# Side chains at the interface of a minibinder and a LytTR regulator

The target was a LytTR family transcriptional regulator from Pedobacter sp., possibly a single domain of it.

Target sequence: MNTIKLAGVRHPLPLSHIMYVLGDGNYSDAHTDDGKRILSSMTLKTIEGQSKGLIRIHKGALVNPAFIDQAASHVLLKKRTFAFITMQDGKMLSVARRRWAMLIAWE

Starting design, a 77-residue minibinder: QRGRMSRADRHTVRELRDLLRDLERRSRTEDIREIISEVRQAIEIIRRFAQDPNSSPDFQRILNEFRDFLAELERAQ

Co-folded model of the target and the binder:
Amino acid sequence: MNTIKLAGVRHPLPLSHIMYVLGDGNYSDAHTDDGKRILSSMTLKTIEGQSKGLIRIHKGALVNPAFIDQAASHVLLKKRTFAFITMQDGKMLSVARRRWAMLIAWE
Amino acid sequence: QRGRMSRADRHTVRELRDLLRDLERRSRTEDIREIISEVRQAIEIIRRFAQDPNSSPDFQRILNEFRDFLAELERAQ
Repeated sequence: MNTIKLAGVRHPLPLSHIMYVLGDGNYSDAHTDDGKRILSSMTLKTIEGQSKGLIRIHKGALVNPAFIDQAASHVLLKKRTFAFITMQDGKMLSVARRRWAMLIAWE
Repeated sequence: QRGRMSRADRHTVRELRDLLRDLERRSRTEDIREIISEVRQAIEIIRRFAQDPNSSPDFQRILNEFRDFLAELERAQ
């Protein structure tokens, strides 16, 4: 599905406009490519289940790989003990270790 | 937003604390120059996390912990 209807938001939101979604168990905070933030009472789990284009990188974040700034993203250290991505708006997010292979395979 | 730690920030700070513990453990058996290099890389990355004005103040705290560890390693070198 190319859109998602967020609770409390009038119109369906195109998934291609969502850069990342941050969550705190009680709400989600969608960051869109035009710089807006859209708050919703939906959880990341529910949003993840309704979208094919957003990748869960840990309990608190879904990301759209199309908005990753790969040049500013890095897997730190030779033992691969820490990794982060940088989104195109400059937001840095760490990536849970079990999610690294999934994120790399998306390309 | 007001210094409150989001779930994403909490995850990142936890990962960084685990990294510090791992580096401390490894410093007892691995080449100290490799550990120093890894700690310096971590400091540069943590500085970027801490520079976000909306990020948790815990990033500055963990940055200071990494800097203290680096100073300890450099004295042992």

The binder's first two helices lay across the target's strands and loops. On helix 1, R7 and H11 met the target around H58, K59 and G60, while T12, E15 and L16 gathered at target F82. On helix 2, I45, R48 and F49 covered a hydrophobic patch including target F84 and M92. Binder E30, E34 and D52 formed salt bridges with target K79, K78 and K91, respectively.

Binding was never measured, and every structure and effect described here came from a prediction model. At each step, a script made one or more swaps in the parent sequence, meaning the best design so far.

## The central strands

Step 1, H11→R, was predicted to weaken binding. The histidine had touched target H58 and A96, whereas arginine kept only H58. Binder D9 gained a salt bridge to target K91 as D52 lost its own. A compact ring probably suited this site better than a long, charged chain.

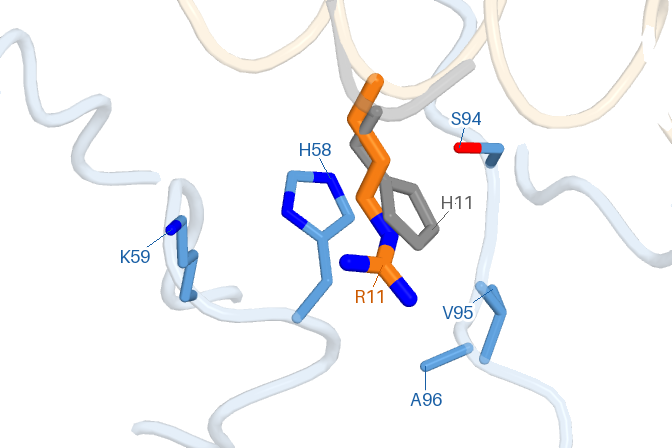
H11→R near target H58 and A96, with the old side chain gray, the new one orange and target residues blue. Only one of the repeated predictions is pictured each time, with dashes for its possible hydrogen bonds; the description keeps to bonds found in a majority of the models.

With A8→P/T12→S/R48→L in step 2, predicted affinity fell sharply, and the model could not place the binder reliably. In the parent, T12 had hydrogen-bonded to target S94, and R48 to target T86. Leucine cannot make such a side-chain bond, and proline can distort a helix, but no single swap could be blamed.

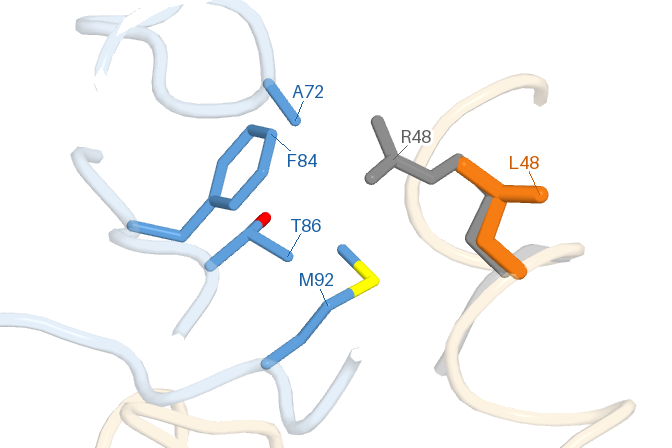
R48→L laid onto the parent's pose, near target F84, T86 and M92.

Step 3 tried F49→Y, and the modelled interface deteriorated. Phenylalanine had nestled among target F82, F84, M92 and L93. Tyrosine retained only M92 and hydrogen-bonded to the backbone of target S94. Accommodating the hydroxyl apparently cost more in hydrophobic packing than the new bond returned.

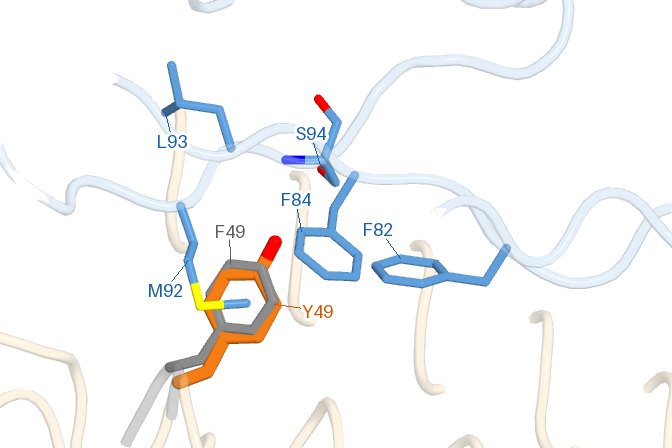
F49→Y among target F82, F84, M92, L93 and S94.

R48→Y, alone in step 4, was predicted to diminish binding severely. No dependable pose emerged. Arginine had lain along target F84 and M92 with its tip at T86, and a rigid ring may have been unable to follow that path.

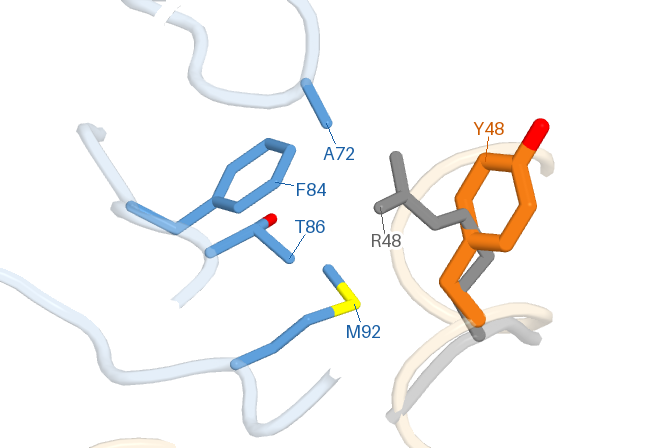
R48→Y near target F84, T86 and M92.

In step 5, A8→H/H11→Q/Q41→I lowered predicted affinity. Histidine at 8 made fuller contact with target H58 and L93 than alanine had, while isoleucine at 41 found no lasting partner. Glutamine at 11 lost target A96, as arginine had, suggesting again that H11 fitted best.

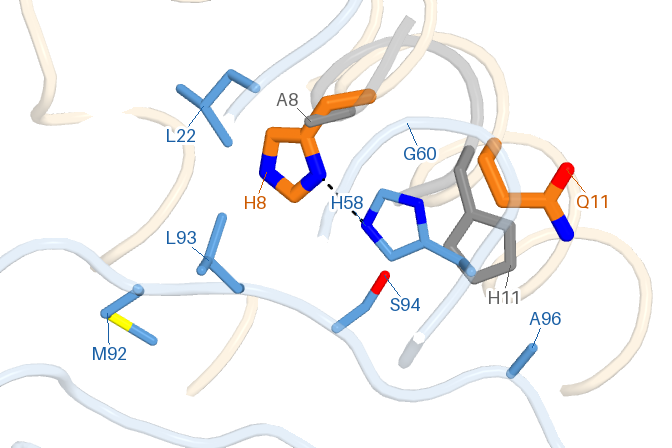
A8→H and H11→Q near target H58, L93 and A96.

## The charged rim and the helix behind it

Step 6, R7→E/N54→E, was predicted to strengthen binding. Binder R7 had lain against target D24, K59 and G60, and glutamate there formed a salt bridge with K59. Binder position 54, previously without a steady partner, paired with target R37. Both swaps plausibly helped by facing positive charge with negative, though their shares were unknown. This became the parent sequence.

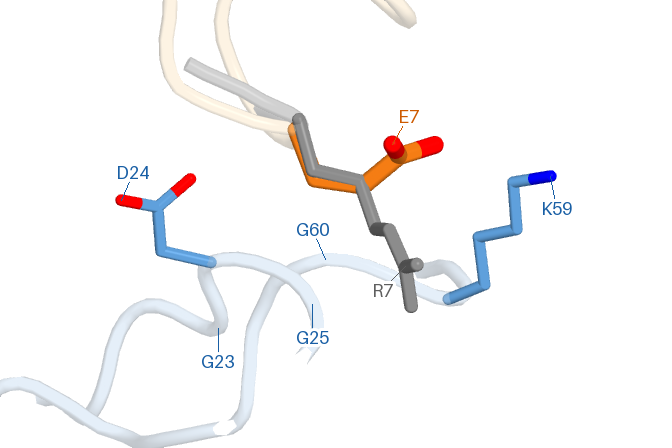
R7→E beside target D24, K59 and G60.

After E24→R/Q41→E/S55→A in step 7, predicted affinity was essentially unchanged. Binder positions 24 and 55 stayed clear of the target, and position 41 merely exchanged target L76 for L77. The swaps were not retained.

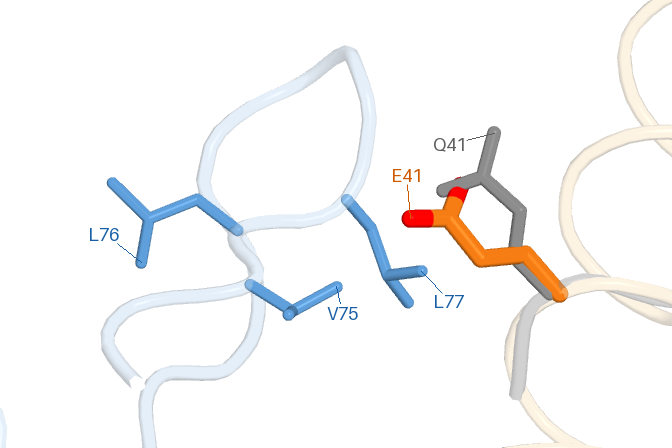
Q41→E near target L76 and L77.

D58→M, in step 8, was predicted to boost binding and was carried forward. Neither side chain at this position in binder helix 3 touched the target steadily. An unfavorable approach of binder R26 to target K78 disappeared, but direct contacts offered little explanation. Methionine's greater helix propensity may have steadied the fold.

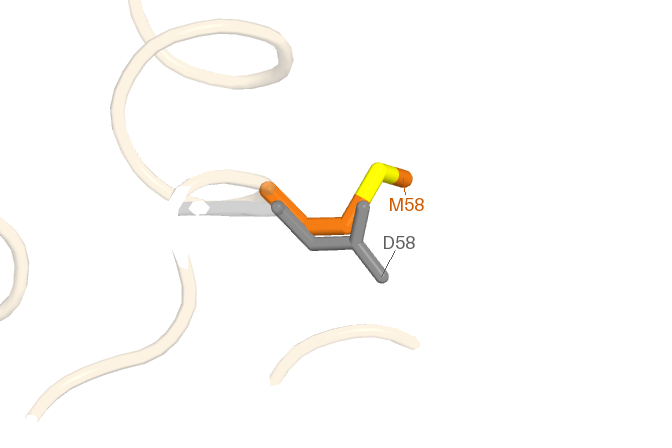
D58→M in the binder, with no target residue close enough to draw.

## The hydrophobic patch and neighboring loop

Step 9 introduced F49→V, and predicted affinity dropped steeply. Valine still reached target F84 and M92 but lost F82 and L93, and new contacts by binder L19 and I45 did not compensate. It was probably too small to fill the site, and its branched shape is also less suited to helices.

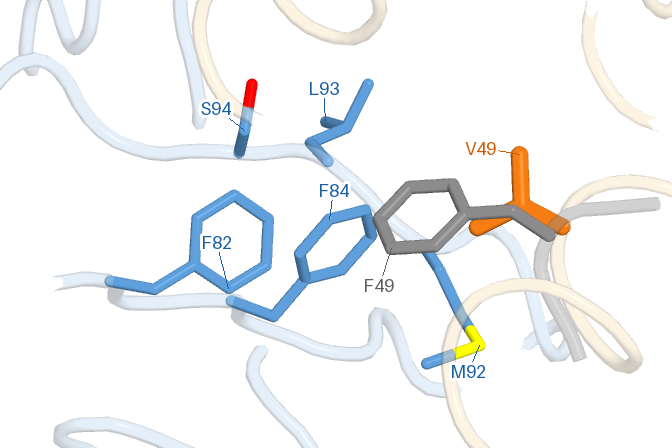
F49→V among target F82, F84, M92 and L93.

The modelled interface deteriorated badly with E38→P in step 10. Glutamate had rested against target L77, but the variant had no trustworthy pose. Proline lacks the amide hydrogen needed for helical hydrogen bonding, so it probably disturbed binder helix 2 itself.

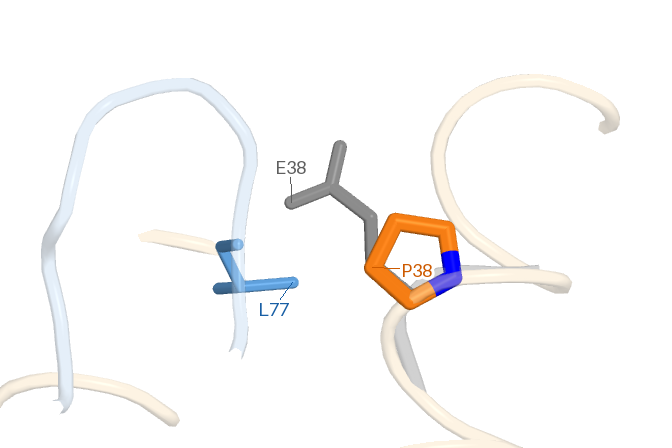
E38→P laid onto the parent's pose, beside target L77.

Step 11, L16→I/F49→W/E54→K, was predicted to weaken binding. Isoleucine kept target F82, and tryptophan kept the partners of phenylalanine. Lysine, however, put a positive charge beside target R37 in place of a salt bridge, and binder D52 lost its pairing with target K91. Repulsion was a likely contributor, though tryptophan's bulk could also have mattered.

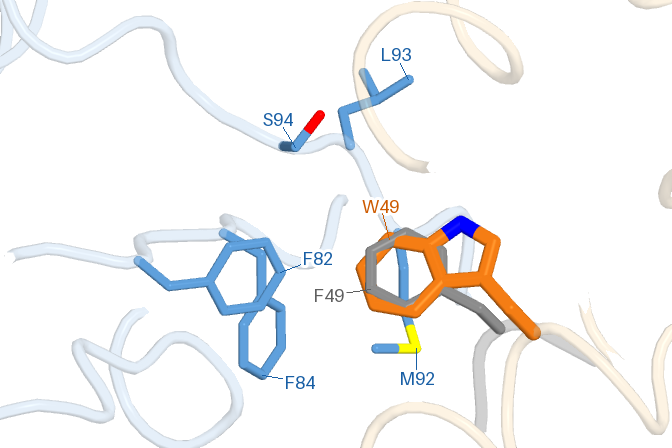
F49→W among target F82, F84, M92 and L93.

Predicted affinity also fell in step 12, with E15→D. Both residues touched target F82, so the contacts did not explain the difference. Aspartate has the same charge but one less methylene, which may have meant poorer coverage of the ring or a less stable helix.

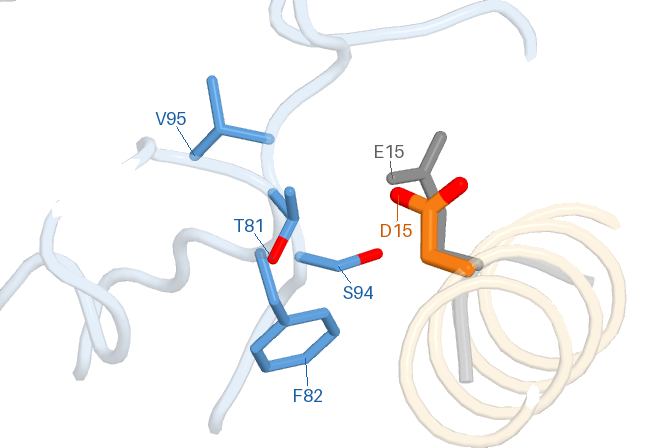
E15→D near target F82 and S94.

E15→F/A42→L/F49→M, in step 13, was predicted to diminish binding greatly. Phenylalanine at 15 spread over target F82, F84 and S94, and leucine at 42 reached target L76 and F82. Yet methionine at 49 lost F82 and L93, just as valine had, and binder T12 and L16 left F82. The added bulk seemed to rearrange the packing rather than reinforce it.

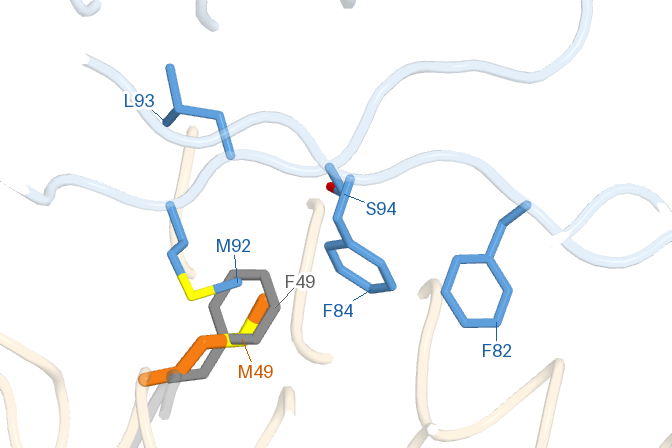
F49→M among target F82, F84, M92 and L93.

## Around the edges of the patch

In step 14, E7→Q/E15→Q caused the modelled interface to deteriorate. Glutamine at 7 added contact with target G23, and glutamine at 15 hydrogen-bonded to target S94 and the V95 backbone, while binder I45 lost target L76. Removing two negative charges near a lysine-rich surface may have outweighed the new bonds.

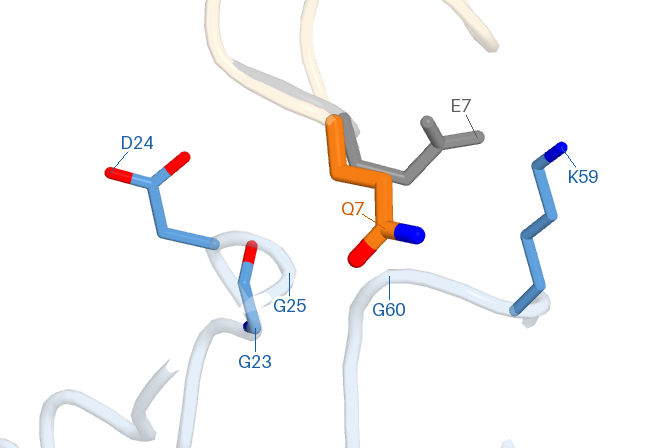
E7→Q beside target G23, K59 and G60.

Step 15 paired R48→T/E54→W, and predicted affinity plunged. Threonine still touched target M92 but lost the hydrogen bond to T86. Tryptophan only grazed target R37, giving up the salt bridge. Either swap could have been responsible, since both removed a charged side chain that had a polar partner.

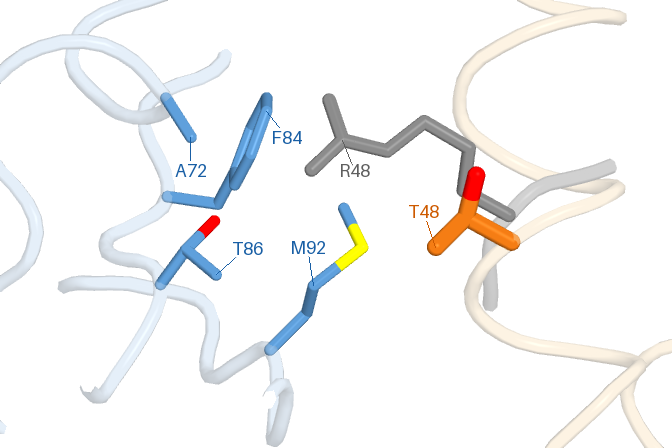
R48→T near target F84, T86 and M92.

E7→M/D22→E was predicted to weaken binding in step 16. Methionine added target G23 and D24 to the existing K59 and G60 contacts, while binder position 22 stayed marginal, brushing target T81 and now R97. As with glutamine, broader contact at 7 apparently did not replace negative charge.

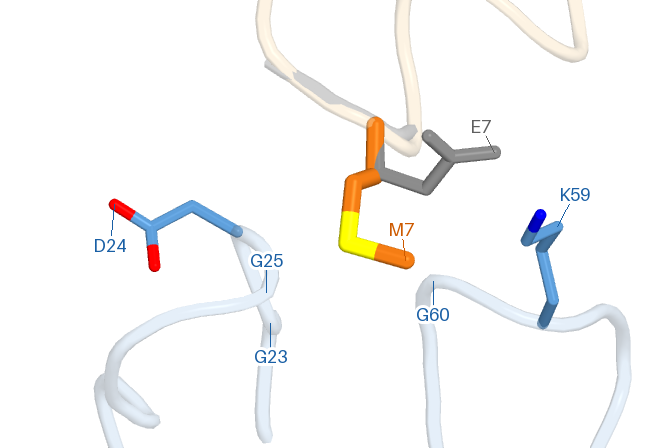
E7→M beside target G23, D24, K59 and G60.

With A8→L/L19→M in step 17, the modelled interface deteriorated markedly. Leucine at 8 pressed against target H58 and L93, and methionine moved from target L77 to L76, T81 and F82. Meanwhile, binder E7 lost target G60 and F49 lost target L93. The larger residue at 8 may have displaced these neighbors, though it was not tested alone.

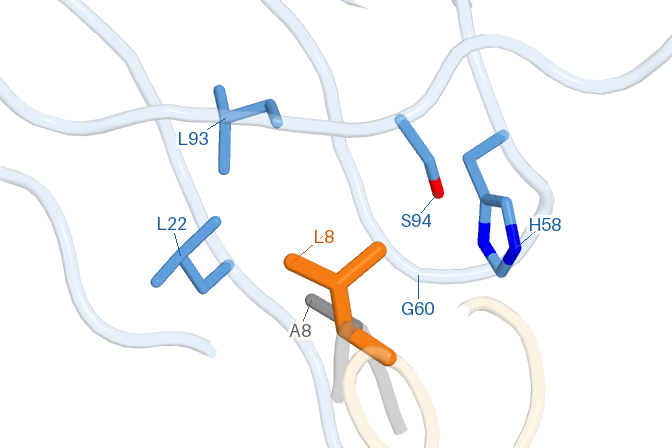
A8→L near target H58, G60 and L93.

## The third helix and the first

In step 18, S55→A/F59→L/I62→V raised predicted affinity and gave a new parent sequence. None of these binder positions contacted the target steadily, before or after. Binder T12 even lost target F82, and R48 lost its bond to target T86, so neither contact was indispensable. The contacts did not explain the gain, which may have come from packing within the binder.

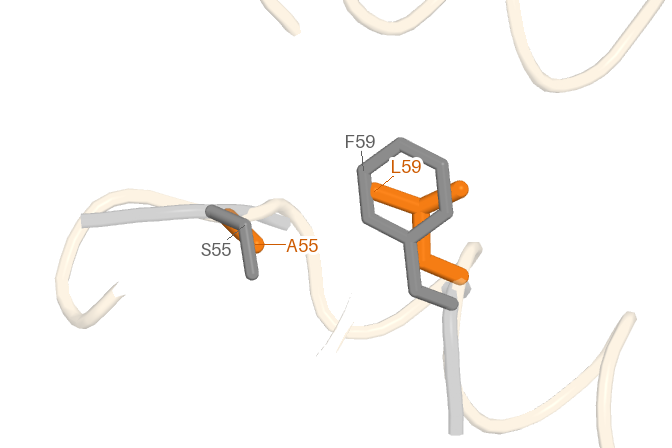
S55→A and F59→L in the binder, with no target residue close enough to draw.

Step 19, E7→K/T12→G/L19→F, was predicted to diminish binding substantially. Lysine lost contact with the like-charged target K59, and glycine held target S94 only through its backbone. Phenylalanine at 19 shifted from target L77 to T81 and F82, while binder E15 and F49 both lost F82. Repulsion, helix flexibility and crowding were all plausible causes.

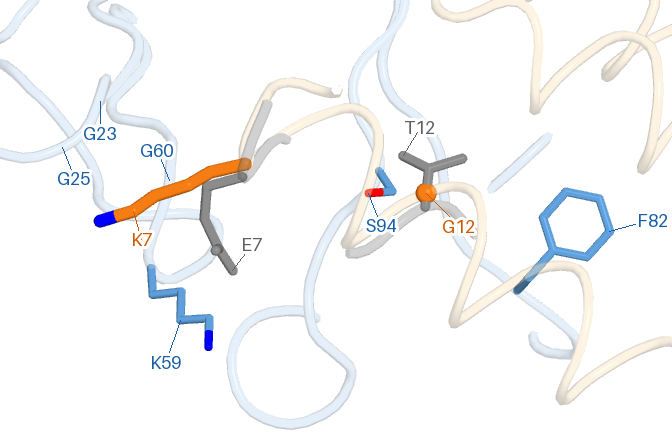
E7→K and T12→G near target K59, G60, F82 and S94.

## The whole interface

The best design came from step 18 and carried R7→E/N54→E/S55→A/D58→M/F59→L/I62→V. Its complex was modelled with confidence, and its predicted binding was far stronger than that of the starting design.

Final sequence: QRGRMSEADRHTVRELRDLLRDLERRSRTEDIREIISEVRQAIEIIRRFAQDPEASPMLQRVLNEFRDFLAELERAQ

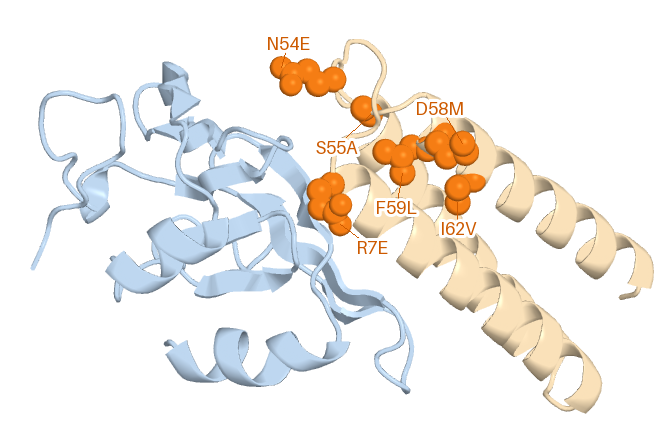
The final complex, with the target pale blue, the binder pale orange and side chains that differ from the start as orange spheres.

The predictions favored a hydrophobic center built on binder F49, set among target F82, F84, M92 and L93. Valine and tyrosine each did worse there alone, and methionine and tryptophan did worse in combinations. Binder L16, L19 and I45 extended the packing across target F82, L77, L76 and F84. Around them, the model preferred the compact H11 at target H58 and A96, the hydrogen-bonding T12 at target S94, glutamate over aspartate at binder position 15, and the long, flexible R48 along target M92.

At the rim, the predictions favored acidic binder residues: E7 near target K59, with E34, D52 and E54 pairing with target K78, K91 and R37. The swaps at 7 and 54 always came with others, so their individual effects remained inferences. Changes in and just before helix 3 also helped without touching the target.

The predictions argued against proline in the contacting helices, positive charge at binder positions 7 and 54, and replacement of R48 or F49. Larger side chains at binder positions 8 and 19 appeared only in poorer designs, and extra contacts tended not to pay when they displaced the packing around target F82 and L93.